# Substitutions in a nanobody against Leptospira ClpS

The target was the ATP-dependent Clp protease adaptor ClpS from Leptospira: MTVFANTAQPGTLEEVELSVKDSGGPWKVVLWDDDHHTYDYVIEMLMEVCQITWEKAFQHAIEVDTKKKTIVFIGELEHAEFVQERISDFGPDPRMTSSKGSMTATLEH

The starting binder was a nanobody, numbered here sequentially along its chain: QLQLVESGGGLVQAGGSMRLSCAASRNIADPVVGWHRQAPGKQRELVAKILKEYTYYADSVKGRFTISRDNTKNTVYLQMNSLKVEDTAVYYCAAQRLDGRPTYWGQGTQVTVSS

The predicted pose of the binder on its target:
């Protein structure tokens, strides 16, 4: 079984082959698309929460818009849980009246 | 109302090059502008997007296609090199604002790559 994760270069996403281990391979934070958050919101949120460049945040915004989801963080469980919590706490998009709260992020192992 | 008009499509041999243009009726410096394509029997797919100096390309076109913008002409270009038969599609220009306003679409231009 082959598991792919991580990005290695600015402005692009690459798959990296990972081995599956019973003690906890890397945890992934998956950001999910919805119709209630703008590009500006996603870029701003990811730059602040994940401390990435505008360019990388833009690439994630395009990916979530086109593929319905994007992996925004890979690491140890406690850090991934912190990132997920920060995403969930970021709040609604003030640019959209339909936005009632944060975007959805889930953890994957 | 923002209007987008694509041009530059046509027939080209495999391995050849073609440049598509997307002329906008208003200033396009702020929106994300992109090219999508739809081959017969397939769903429309993203080809490339541009905002300011930043670009995004679908994996299938990286290294072969280049998106660029000339704000003085309110025009976005798609330079397509090393064309393959699989690139045959109707190509659509689209503009989407970062602040959530609706996406505007052109009417499309046909690109046909012959072997």
């Amino acid at each position: 079984m082959t598991v792919f994760a991580n990005t290695a270069q600015p402005g692009t996403l690459e798959e990296v082959e990972l081995s599956v281990k019973d003690s906890g391979g890397p945890w992934k934070v998956v950001l999910w698309d919805d119709d209630h958050h703008t590009y500006d919101y996603v870029i701003e949120m990811l730059m602040e929460v994940c401390q990435i460049t505008w360019e990388k945040a833009f690439q994630h915004a395009i990916e979530v818009d086109t593929k319905k989801k994007t992996i925004v963080f890979i690491g140890e469980l406690e850090h991934a849980e912190f990132v997920q919590e920060r995403i969930s706490d970021f709040g609604p998009d003030p640019r959209m009246t339909s936005s009632k709260g944060s975007m959805t992020a889930t953890l994957e192992h | 109302q923002l209007q987008l008009v694509e041009s530059g499509g046509g027939l080209v041999q495999a391995g050849g090059s073609m440049r598509l243009s997307c002329a906008a009726s208003r200033n396009i410096a702020d929106p994300v502008v992109g090219w999508h394509r739809q081959a017969p029997g397939k769903q429309r797919e993203l080809v490339a997007k541009i905002l300011k100096e930043y670009t995004y390309y679908a994996d299938s076109v990286k290294g072969r296609f280049t998106i660029s913008r000339d704000n003085t002409k309110n025009t976005v270009y798609l330079q397509m090199n090393s064309l393959k038969v699989e690139d045959t599609a109707v190509y659509y220009c689209a503009a989407q604002r970062l602040d959530g306003r609706p996406t505007y679409w052109g009417q499309g231009t046909q690109v046909t790559v012959s072997s």

All structures and binding effects described here were computed, and none was measured.

1. The complex with the binder bearing L51W was predicted to be far looser than with the starting design. Leu51, in CDR2, had rested against target Trp54 and Phe58, whereas the tryptophan variant could not be placed reliably on ClpS. The indole may have been too bulky to fit beside those two rings. The starting sequence remained the working design.

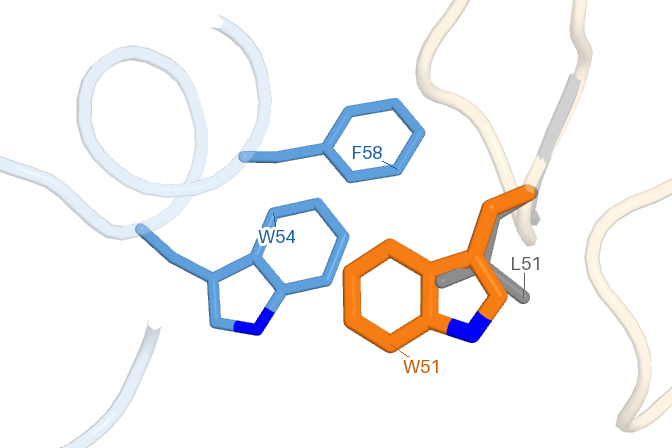
L51W laid onto the earlier pose, with the old side chain in gray, the new one in orange, and target Trp54 and Phe58 in blue. These views use one predicted model apiece and draw its polar contacts as dashes; the text counts only contacts that most of the models share.

2. Y54R was a probable impairment in the modelling, and a large one. The binder's Tyr54, also in CDR2, had lain against target Trp54, Glu55 and Phe58, and with arginine no dependable binding mode emerged. Arginine can pair with glutamate, but that apparently could not make up for losing a ring against a largely aromatic surface. Tyr54 stayed.

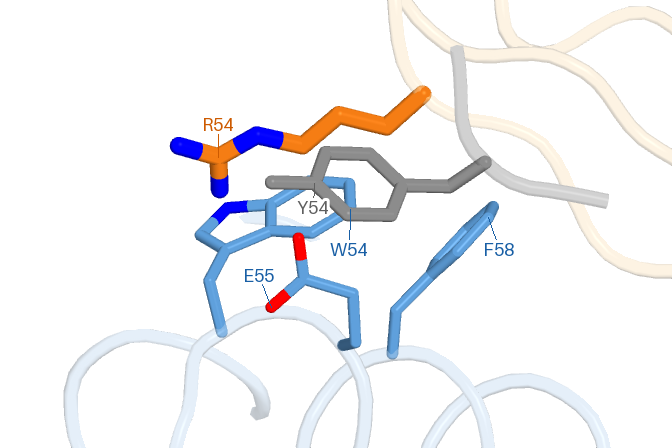
Y54R with target Trp54, Glu55 and Phe58.

3. V32L strengthened predicted binding. Val32, in CDR1, had packed only against target Phe58, while leucine kept that contact and also reached target Tyr39. One extra carbon seems to have let the side chain span the two rings without bringing a polar group between them. V32L entered the working design.

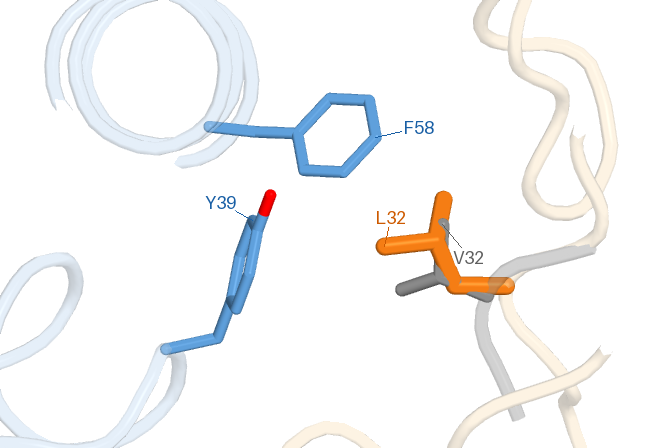
V32L with target Tyr39 and Phe58.

4. For D99S, the computed verdict was strongly unfavorable. Asp99, in CDR3, had only grazed target Thr38, Asp40 and Arg95, yet the serine variant had no convincing position on the target. Such light contacts do not explain the loss, though the carboxylate may have helped shape the loop or complemented the charge of that arginine. Asp99 was retained.

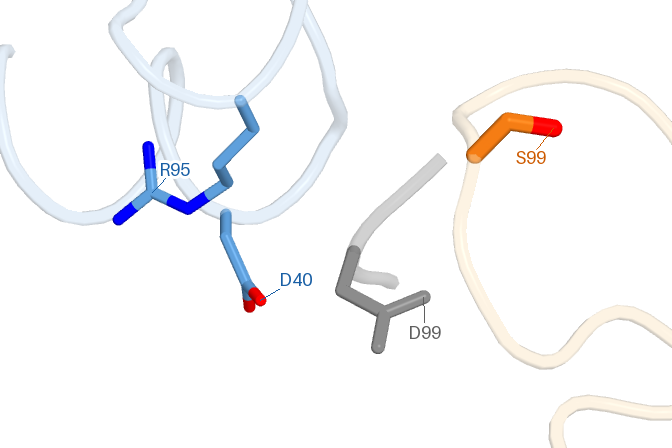
D99S laid onto the earlier pose, with target Asp40 and Arg95.

5. L98H was expected to leave the binder holding the target much less tightly. Leu98, in CDR3, had made main-chain hydrogen bonds to the backbone of target Tyr39 and Asp40, and had also packed against that tyrosine. With histidine, the arrangement of the complex became uncertain. Histidine offers the same backbone groups, so the nonpolar side chain probably helped seat this stretch of the loop. Leu98 was kept.

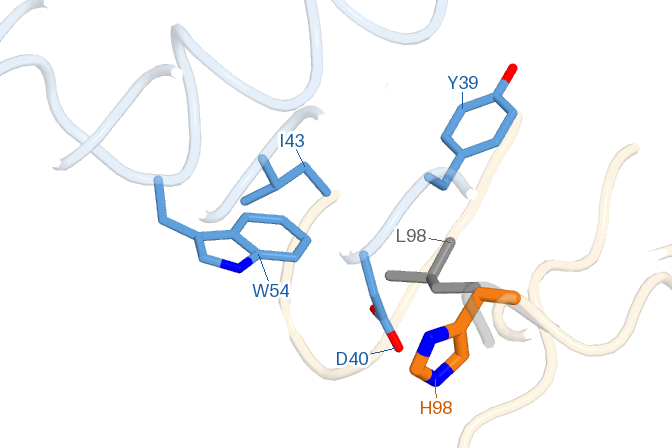
L98H with target Tyr39, Asp40, Ile43 and Trp54.

6. For the L51Y variant, predicted affinity improved. Tyrosine met the same target residues as leucine had, Trp54 and Phe58, so the gain presumably came from a better fit against them. A single flat ring can present a broad face to aromatic neighbors without the bulk of tryptophan. L51Y joined V32L in the working design.

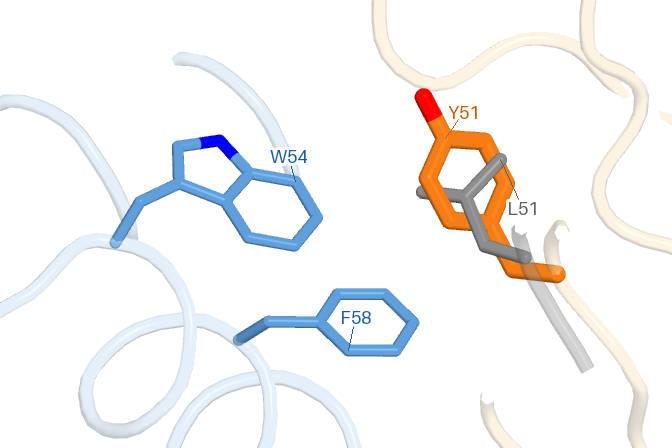
L51Y with target Trp54 and Phe58.

7. The modelled complex bearing Y54F was about as tight as that of the working design. Phenylalanine preserved the packing against target Trp54, Glu55 and Phe58, and the binder's Lys49 gained a hydrogen bond to target Tyr39, with no evident net benefit. The hydroxyl therefore looked dispensable, but the working design kept tyrosine.

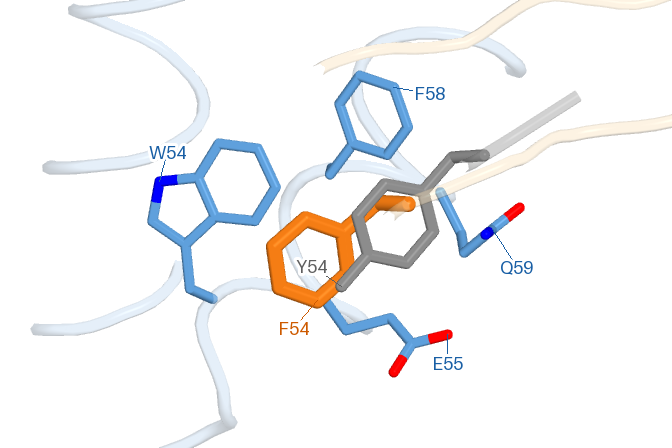
Y54F with target Trp54, Glu55, Phe58 and Gln59.

8. L32D came out of the prediction as a severe impairment. Leu32 had bridged target Tyr39 and Phe58, and with aspartate there was no trustworthy model of the complex. Burying a carboxylate against those rings would probably have stripped it of water while also giving up nonpolar contact. Leu32 stayed.

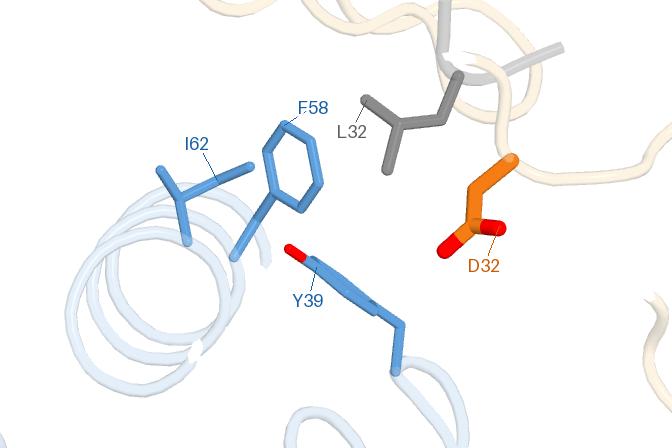
L32D with target Tyr39, Phe58 and Ile62.

9. Y51F left predicted binding essentially unchanged. Phenylalanine sat against target Trp54 and Phe58 as tyrosine had, which suggested that the advantage over leucine came from the ring and owed little to the hydroxyl. The working design retained Tyr51.

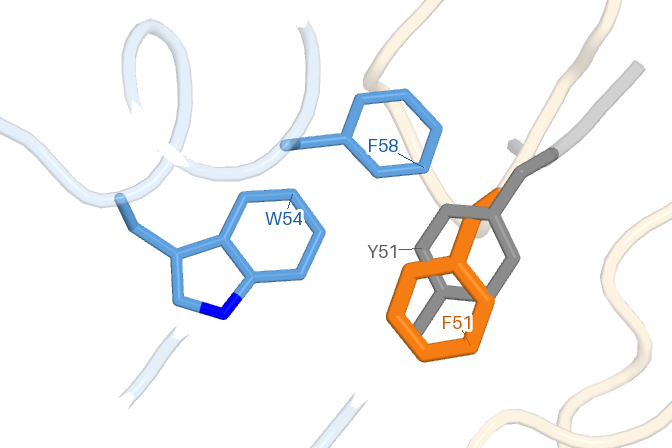
Y51F with target Trp54 and Phe58.

10. For D99S, now made in the design carrying Tyr51, the computed verdict was again strongly unfavorable. The binder shifted on the target, and serine lay against target Met96, where aspartate had merely brushed Thr38, Asp40 and Arg95. Binder Lys49 picked up target Phe58, and binder Tyr51 packed against and hydrogen-bonded to target Asp40. Meanwhile, framework Leu46 left target Thr66, and binder Leu98 lost both its packing against target Tyr39 and its backbone hydrogen bond to target Asp40. This pointed to an indirect role for Asp99 in holding CDR3 in register, and the aspartate was kept.

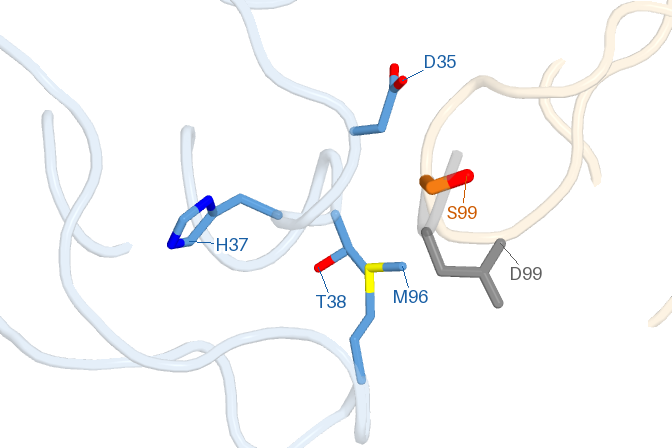
D99S with the earlier binder laid onto the variant's pose, showing target Asp35, His37, Thr38 and Met96.

11. L32W was predicted to leave the nanobody bound far less tightly. Leucine had fitted against target Tyr39 and Phe58, but the tryptophan variant found no well-defined seat. Hydrophobicity alone was evidently insufficient, and the rigid double ring probably exceeded the available space. The substitution was not carried forward.

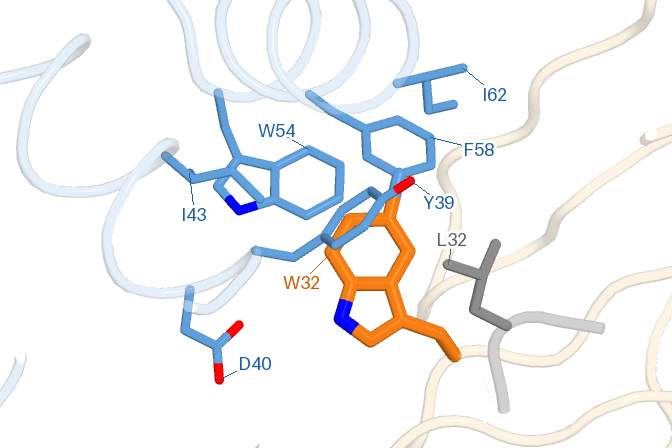
L32W with target Tyr39, Asp40, Ile43, Trp54, Phe58 and Ile62.

12. For the Q96Y variant, computed affinity declined sharply. Gln96, in CDR3, had made only glancing contact with target Tyr39 in the working design, and with tyrosine the binder's placement became unreliable. Losing so slight a contact would hardly account for this, but the larger ring may have crowded the target or the binder's own loop. Gln96 remained.

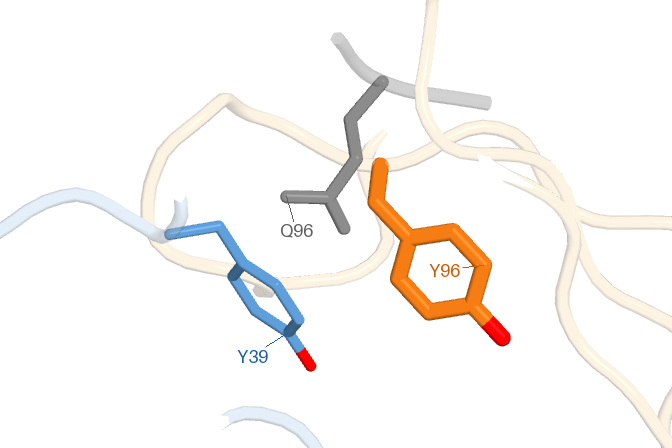
Q96Y with target Tyr39.

13. The complex bearing L32Y was predicted to be much looser than that of the working design. Leucine's contacts with target Tyr39 and Phe58 gave way to a model too uncertain to interpret. Taken with the tryptophan variant, this suggested a space that accommodated a medium aliphatic side chain but not a large aromatic one. Leu32 was retained.

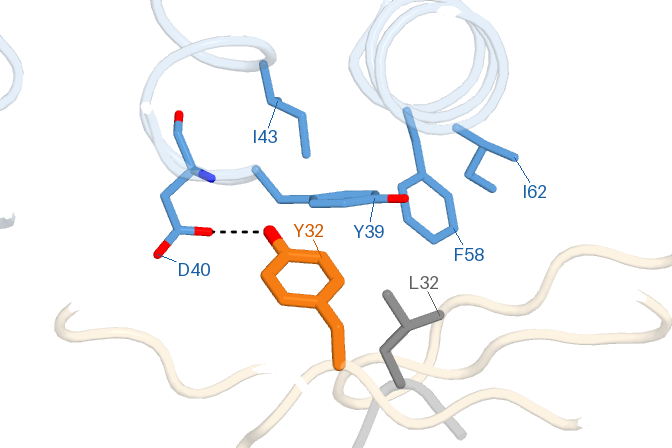
L32Y with target Tyr39, Asp40, Ile43, Phe58 and Ile62.

14. Y54K was, by computation, a major impairment. Tyrosine had covered target Trp54, Glu55 and Phe58, and the lysine variant could not be positioned with any assurance. As with arginine, a flexible, positively charged side chain seemed ill suited to this patch despite the nearby glutamate. The binder kept Tyr54.

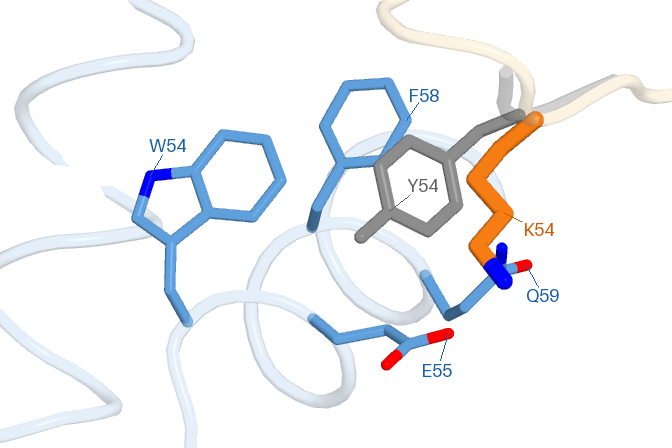
Y54K laid onto the earlier pose, with target Trp54, Glu55, Phe58 and Gln59.

15. Y51M greatly weakened predicted binding. It removed the ring that had lain against target Trp54 and Phe58, and no credible complex resulted. Methionine is nonpolar and often sits well beside aromatics, but its slender, flexible chain may have supplied less of a defined shape than a ring or a branched leucine. Tyr51 stayed.

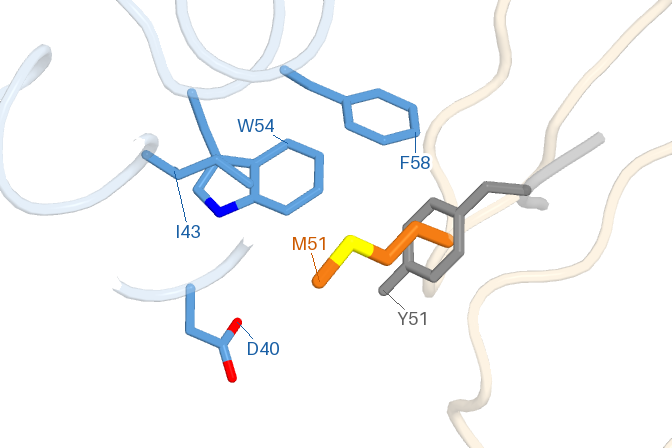
Y51M with target Asp40, Ile43, Trp54 and Phe58.

16. For Y51G, the modelled verdict was heavily unfavorable. Glycine left no side chain to meet target Trp54 and Phe58, and the binding geometry was unresolved. Lost packing was the likeliest cause, perhaps compounded by a more mobile CDR2. The working design was unchanged.

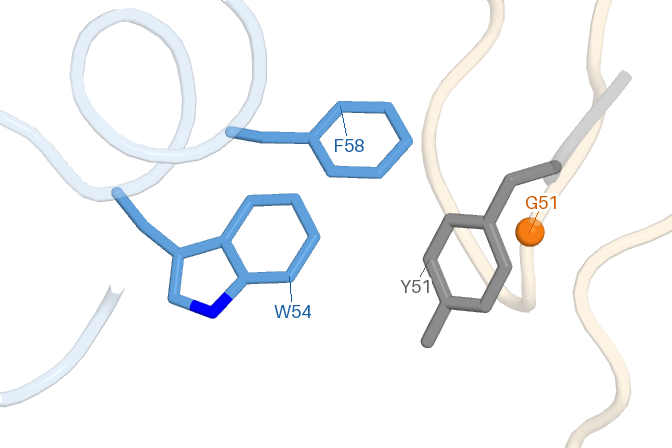
Y51G with target Trp54 and Phe58.

17. Y54L was expected to leave the binder holding the target about as tightly as before. Leucine kept the contacts with target Trp54 and Phe58 but dropped the one with Glu55, while binder Leu98 gained contact with target Trp54. This position thus appeared to need nonpolar surface more than a ring or any interaction with the glutamate. With no clear gain, tyrosine stayed.

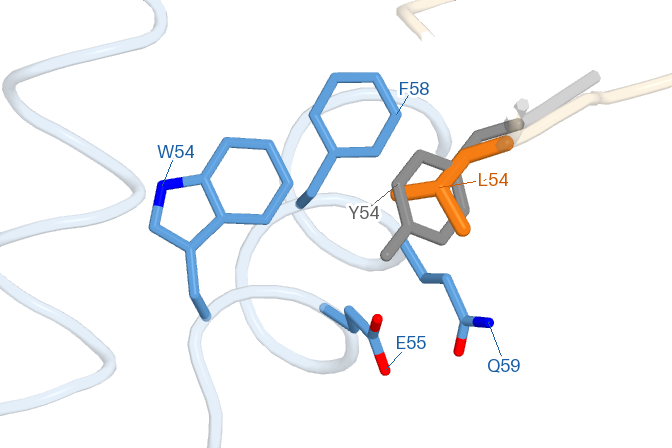
Y54L with target Trp54, Glu55, Phe58 and Gln59.

18. For the G100S variant, predicted affinity improved. Serine at this CDR3 position only skimmed target Thr38, just as glycine had. The new contacts came from its neighbor Arg101, which packed against target Asp35, formed a salt bridge with it, and hydrogen-bonded to the backbone of target His37. Serine allows fewer backbone conformations than glycine and may have favored a loop shape that presented the arginine. G100S was carried forward.

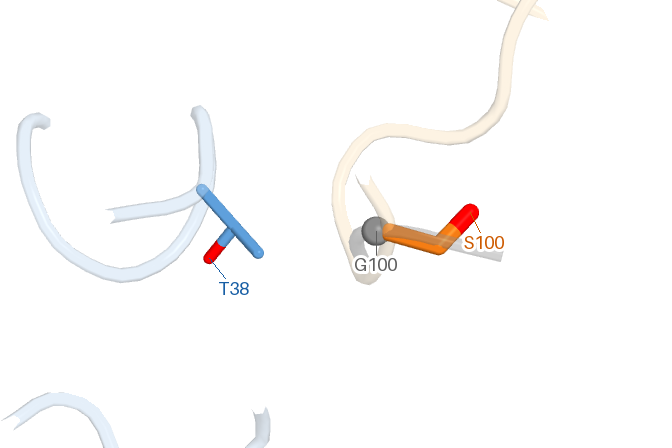
G100S with target Thr38.

The best design overall combined V32L, L51Y and G100S, and was predicted to bind far better than the start, with a confidently modelled interface. Its sequence was: QLQLVESGGGLVQAGGSMRLSCAASRNIADPLVGWHRQAPGKQRELVAKIYKEYTYYADSVKGRFTISRDNTKNTVYLQMNSLKVEDTAVYYCAAQRLDSRPTYWGQGTQVTVSS

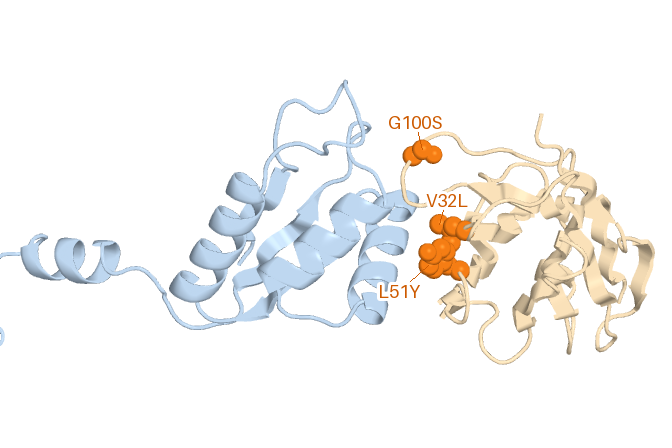
The whole final complex, with the target in pale blue, the binder in pale orange, and the side chains from V32L, L51Y and G100S as orange spheres.

Against this target, the predictions favored well-fitted, largely nonpolar side chains over the helical surface formed by Tyr39, Trp54 and Phe58. On the binder, that meant leucine at position 32, tyrosine or phenylalanine at 51, and tyrosine, phenylalanine or leucine at 54. Alongside them in the final model, binder Leu46 met target Thr66, binder Lys49 met target Ile62, and binder Tyr56 met target Gln59 and Ile62, although these positions were never varied.

In CDR3, the predictions favored Leu98, with its backbone paired to target Tyr39 and Asp40, together with Gln96, Asp99 and Ser100. The last two probably acted through loop shape, leaving binder Arg101 to engage target Asp35, His37, Thr38 and Met96. The models argued against aspartate or large aromatics at binder position 32, tryptophan, methionine or glycine at 51, positive charge at 54, and histidine at 98. They also disfavored tyrosine at 96 and serine at 99, where light contact with the target did not mean a residue could be freely replaced.